The target is a DUF1493 family protein.

Target sequence: MKTDFEHWLAAQFGETGPFTLFILLMKIGADDAVPLKSSYAHLIGDDMTWAEMRRLLDSAGTAWDGVAFFVGLGHAGGPLVDETARRRLRDVEADVKADPLTLNRGRFFDREGRHLQIDETAA

Starting minibinder: MISDEEFREALLQALNLAKALAEDSGVDLSSITIEIFEDEDGRIFFIIDLGGKGKIEVWLLWNDLDRLRR

The two are predicted to dock like this:
């Protein structure tokens, strides 16, 4: 059975082909979401399972509650060159730190690959 | 400034990530390159490159964001 992550990945890859995936591992508190670790990867296939992705996320060695994904594309399509990807990762980190609602501009999933949304109603 | 202990831990994490990526992608470990570089701010980065084989081409080793808060 496909998770929300797997449905999202198939749709995203179907629209764009290969892309850069920016990744933020998050700790979710009552009133906040705090980034713990960040990375990026260049995805060149559409068949990554949630189980495979979760194992890679767990390789970070941190107790995360959710993961935020953001998409980067080069000017002609395809993944960003690594130097550009590193700069964009810094921007994503800063935006999420400054405003957790930034997570809604990406895709946010729990540990079971189910979609999460950050909501202003608790404020 | 990265300590010797922090560097050793990062290197171990890079090797573990490379093994996980190889397993998930069906790529031989001999095809994987780990690049270590320093940016203009003196930060050390690890990039795992699978040589264009499998479903993932490149993965950057995890950056620790929580250290800035303690």
């Amino acid at each position: 059975m496909k998770t929300d992550f797997e449905h999202w990945l198939a749709a995203q890859f179907g629209e764009t082909g290969p892309f850069t995936l920016f990744i933020l591992l998050m700790k979710i508190g009552a009133d906040d979401a705090v980034p713990l670790k960040s990375s990026y990867a260049h995805l060149i296939g559409d068949d990554m399972t949630w189980a495979e992705m979760r194992r890679l996320l767990d390789s970070a060695g941190t107790a995360w509650d959710g993961v935020a994904f953001f998409v980067g594309l080069g000017h002609a399509g395809g993944p960003l060159v690594d130097e550009t990807a590193r700069r964009r990762l810094r921007d994503v980190e800063a935006d999420v730190k400054a405003d957790p609602l930034t997570l809604n501009r990406g895709r946010f999933f729990d540990r079971e690959g189910r979609h999460l949304q950050i909501d202003e109603t608790a404020a | 400034m990265i300590s010797d202990e922090e560097f050793r831990e990062a290197l171990l994490q890079a090797l573990n990530l490379a093994k996980a990526l190889a397993e998930d992608s069906g790529v031989d470990l001999s095809s994987i390159t780990i690049e270590i570089f320093e940016d203009e701010d003196g930060r050390i980065f690890f990039i795992i490159d699978l040589g264009g084989k499998g479903k993932i081409e490149v993965w950057l080793l995890w950056n620790d964001l929580d250290r800035l808060r303690r």

Every structure and binding outcome described here comes from computation, with no experimental measurement behind it.

Round 1 makes the swaps N63H/D64Q in a binder loop, and predicted binding is about the same. His63 keeps the backbone hydrogen bond that Asn63 makes with target Ser38. Gln64, unlike the loosely engaged Asp64, lies against target Lys37 and hydrogen-bonds to the backbone of target Leu36. These additions bring no clear benefit, so the starting design remains the reference.

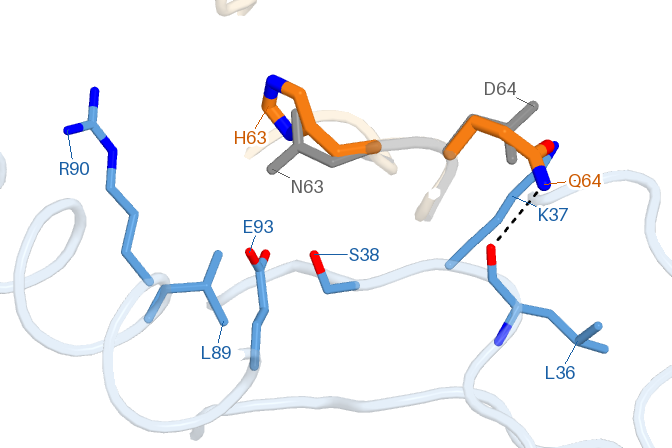
N63H/D64Q near target Leu36, Lys37 and Ser38, with old side chains gray, new ones orange and target residues blue. In every panel, a dashed line is a polar contact in that particular model; the text goes by what most predictions agree on, which may be fewer bonds.

Round 2, K55Y/W62F, leaves predicted binding essentially level. Tyr55 gives up lysine's salt bridges to target Asp47 and Glu52, but hydrogen-bonds to the latter and keeps its backbone bonds. Phe62 loses tryptophan's hydrogen bond to target Ser59 while filling the same pocket, lined by target Ile23, Leu25, Leu57 and Ala60. Aromatic bulk may matter more there than that bond. Neither swap is kept.

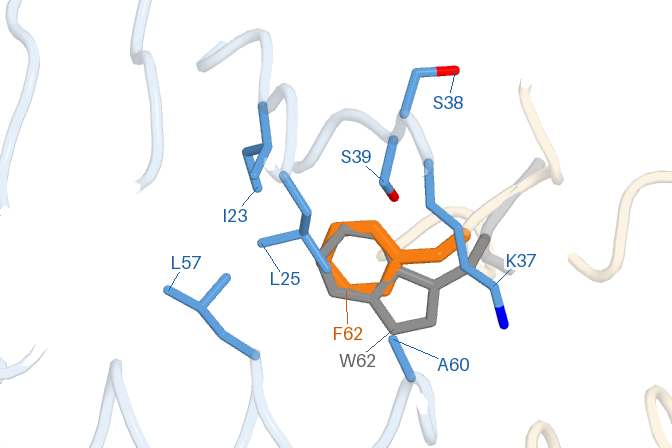
W62F among target Ile23, Leu25, Leu57 and Ala60.

With L21Y/L61R in round 3, the design is predicted to bind worse. In the reference, binder Leu21 rests on target Leu56, while binder Leu61 only grazes target Ser38 and Ser39. The variant cannot be placed reliably on the target, so neither swap can be singled out.

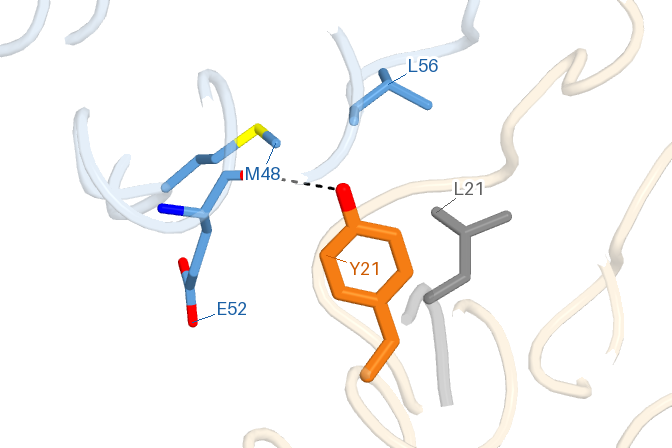
L21Y beside target Met48, Glu52 and Leu56.

Round 4 introduces L60D/W62S and is predicted to bind far more weakly. Binder Leu60 normally lies against target Tyr40, and binder Trp62 fills its pocket. No dependable pose emerges, but replacing both with small polar residues probably strips away much of the hydrophobic contact.

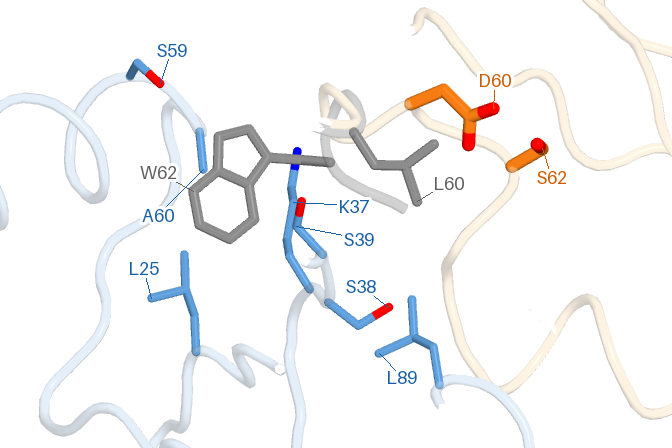
L60D/W62S laid onto the reference pose, near target Leu25, Ser38, Ser39 and Ala60.

E57R/N63S, in round 5, is predicted to bind more weakly. The original binder residues make backbone hydrogen bonds with target His42 and Ser38, respectively, and Glu57 also leans on target Ile44. Reversing the charge at position 57 could disturb this strand pairing, though the variant's placement is too uncertain to tell.

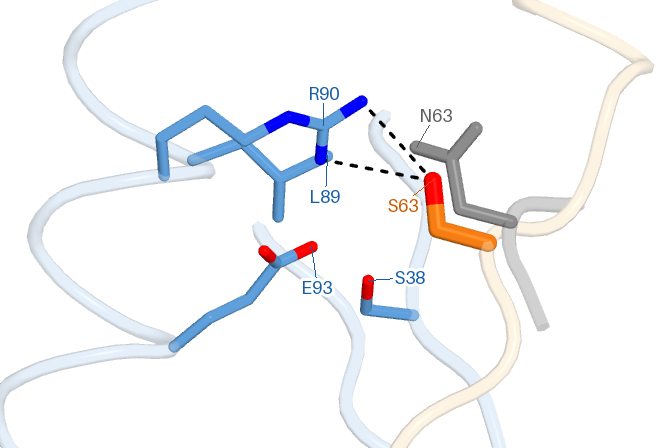
N63S near target Ser38, Leu89, Arg90 and Glu93.

Round 6 combines W62S/N63S, and the design is predicted to bind much worse. Again there is no trustworthy pose. Both variants carrying Ser62 fare very badly, which suggests that emptying the pocket is costly, although that swap is never tested alone.

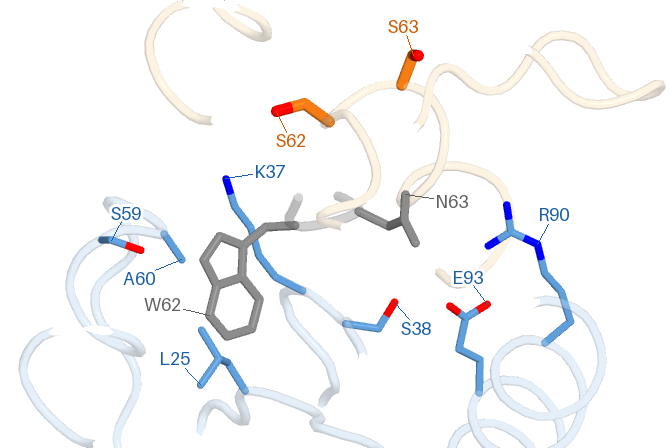
W62S/N63S laid onto the reference pose, near target Leu25, Lys37, Ser38 and Ala60.

In round 7, R43Q/E57L is predicted to bind worse. Binder Arg43 sits near target Arg90, so removing its positive charge might have eased a repulsion, but binder Glu57 on the pairing strand changes too. Without a reliable structure, the cause stays open. The starting design is still the reference.

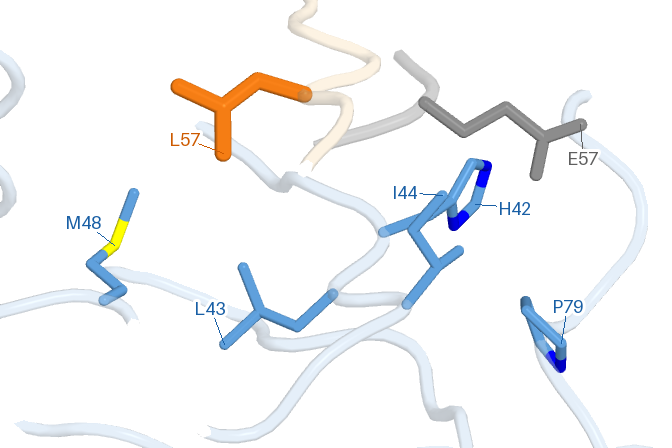
E57L beside target His42, Leu43 and Ile44.

Round 8 brings A20I/R69L, and the design is predicted to bind more tightly. On the binder's first helix, Ala20 scarcely reaches target Leu56, whereas the larger Ile20 settles against target Arg55 and Leu56. On the second helix, Arg69 has only marginal contact and Leu69 has none that persists. The added packing is the likelier explanation, though it is not isolated. Both swaps enter the reference.

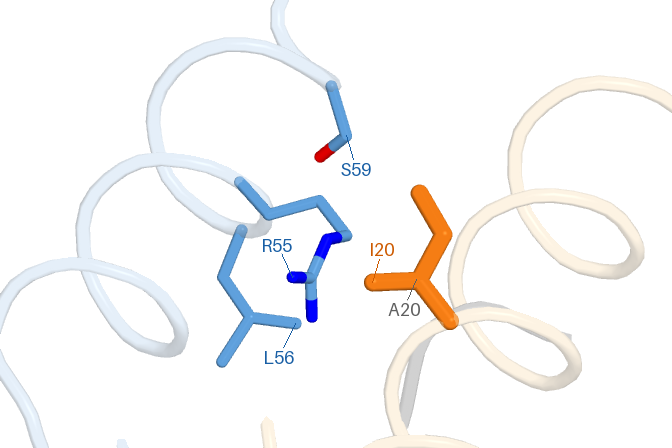
A20I facing target Arg55, Leu56 and Ser59.

The round 9 pair, F45W/E57V, is predicted to bind far worse. Binder Phe45 only brushes target Arg90, while Trp45 reaches target Tyr40, Arg86 and Leu89. Binder Val57 preserves the backbone pairing and the contact with target Ile44. These contacts do not explain the loss. However, every variant replacing Glu57 falls behind, hinting that the glutamate itself matters.

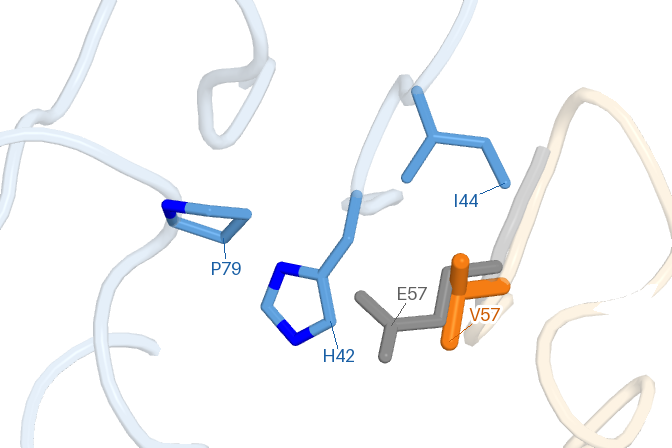
E57V near target His42, Ile44 and Pro79.

Round 10 tries D24F/F45W, with little change in predicted binding. Binder Phe24 trades aspartate's salt bridge to target Arg55 for packing along target Glu52, Arg55 and Leu56, and removes a negative charge near that glutamate. Binder Trp45 meets target Arg86. Gains and losses may cancel, and the reference stands. Since Trp45 is tolerated here, suspicion for round 9 falls further on Val57.

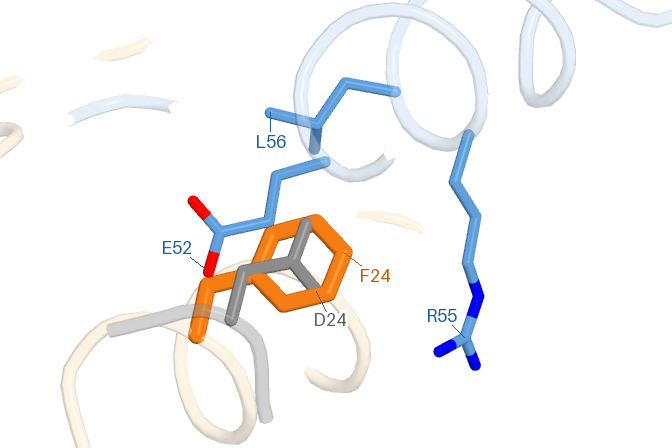
D24F alongside target Glu52, Arg55 and Leu56.

In round 11, F37V/F45W yields a design predicted to bind better. Shrinking binder Phe37 to valine largely withdraws it from target Arg86, while Trp45, on the binder's next strand, lies against target Arg86 and Arg90. A broad indole ring suits arginine's flat, charged end. Trp45 accompanies a gain only when paired with Val37, so the smaller residue may give it room, though Val37 could also help independently. Both swaps are carried forward.

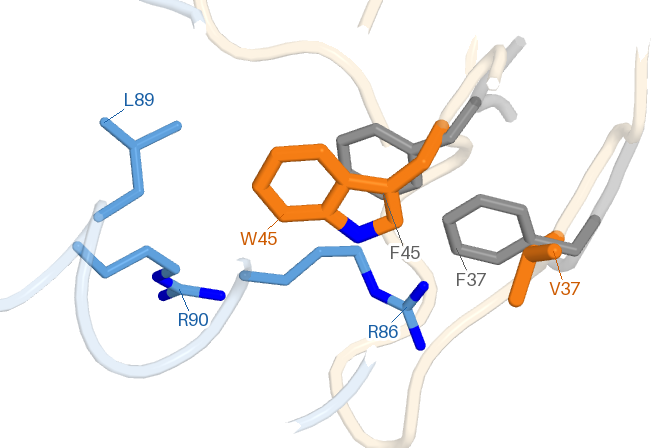
F37V/F45W near target Arg86, Leu89 and Arg90.

K53F/L65Y follows in round 12 and is predicted to bind about as well as the reference. Binder position 53 hardly meets target Ile44 with either side chain. Binder Tyr65 adds hydrogen bonds to the backbone of target Glu93 and Lys97, but loses leucine's packing against target Lys37 and Ser38. The exchange appears even and is not adopted.

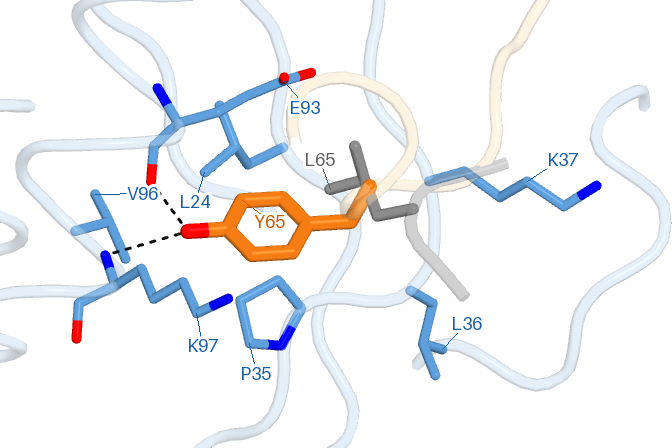
L65Y among target Pro35, Leu36, Glu93 and Lys97.

Round 13 makes K55R/W62V, and the result is predicted to bind more weakly. Binder Arg55 keeps the salt bridge to target Glu52 and adds another to target Asp47. Binder Val62, however, touches only target Ser39, leaving the pocket vacant. Together with the phenylalanine and serine variants, this points to a need for a large ring at position 62.

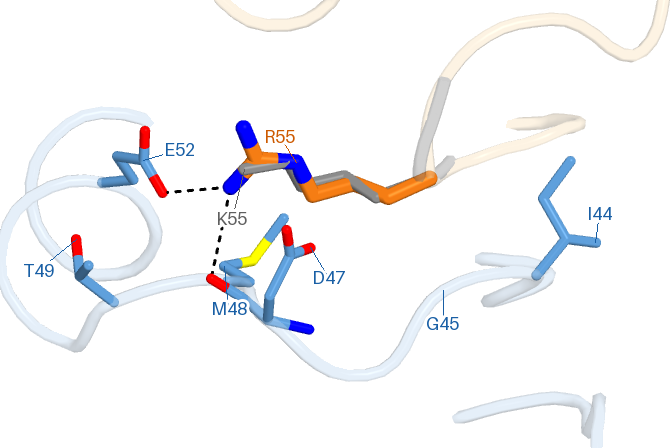
K55R beside target Gly45, Asp47, Met48 and Glu52.

With L17P/D39L, round 14 is predicted to bind much more weakly. Binder Leu17 has little target contact, but proline may disrupt its helix. Leucine at binder position 39 cannot keep aspartate's salt bridge to target Arg90. Either could be responsible, and the modelled complex is too uncertain to separate them.

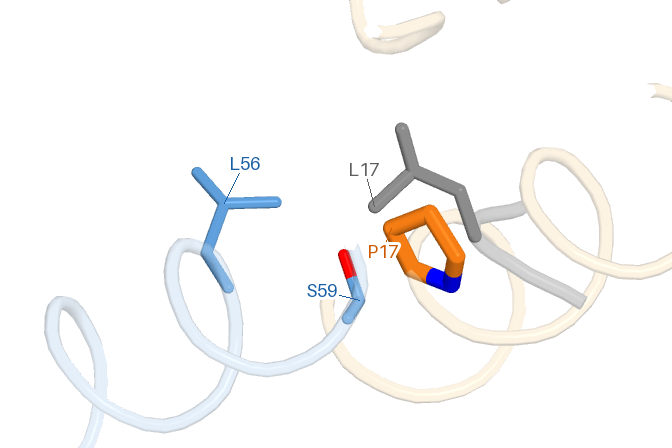
L17P near target Leu56 and Ser59.

Round 15, L17T/W59F, makes no appreciable difference to predicted binding. Binder position 17 stays on the fringe. Binder Phe59 retains contact with target Leu56, but loses tryptophan's packing against target Ile23, Ala41 and Met53 and its hydrogen bond to target Ser39. Small gains at binder Lys55 and Ile56 may compensate. The reference is unchanged.

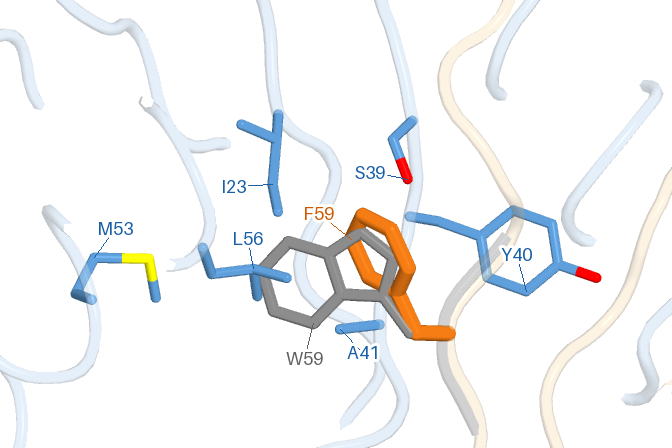
W59F among target Ile23, Ser39, Ala41, Met53 and Leu56.

In round 16, L21Y/D24F is predicted to bind more tightly. Binder Phe24 gives up the salt bridge to target Arg55 and spreads over target Met48, Glu52 and Leu56. Binder Tyr21 and Ile20 ease away from that leucine, while binder Leu17 now packs against it and target Ser59. Each swap appeared earlier with another partner and no gain, so the benefit may depend on their repacking this helix face together. Both are kept.

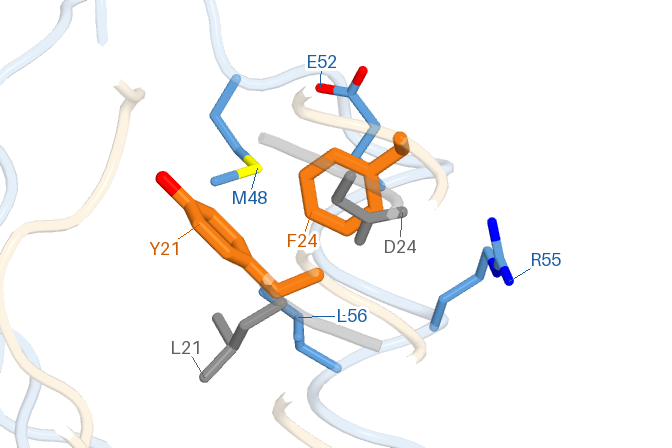
L21Y/D24F facing target Met48, Glu52, Arg55 and Leu56.

The best design overall carries A20I/L21Y/D24F/F37V/F45W/R69L. It has a confidently modelled interface and is predicted to bind far better than the start.

Final minibinder: MISDEEFREALLQALNLAKIYAEFSGVDLSSITIEIVEDEDGRIWFIIDLGGKGKIEVWLLWNDLDRLLR

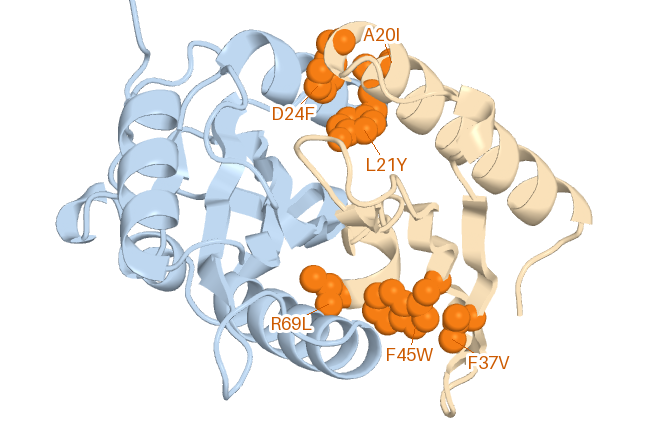
The whole final complex, with the target pale blue, the binder pale orange and side chains that differ from the start as orange spheres.

For this target, the predictions favor a binder whose residues 55 to 65 form backbone hydrogen bonds along the target stretch from Leu36 to Gly45. Within that binder segment, they favor an aromatic residue at 62 to fill the pocket, leucine at 60 against target Tyr40, and glutamate at 57. Tryptophan or phenylalanine serves at 59, and positions 55 and 65 both accept tyrosine.

The predicted gains appear to lie on either side of this segment. On the binder's first helix, hydrophobic Ile20 and Phe24, accompanied by Tyr21, cover the target surface from Met48 to Leu56. On the binder's sheet, Trp45 paired with a small Val37 suits target Arg86 and Arg90, with binder Asp39 and Asp41 supplying opposite charge. The predictions argue against small residues at 62 and against replacing Glu57. Less certainly, they disfavor aspartate at 60, proline in the first helix and loss of the acid at 39.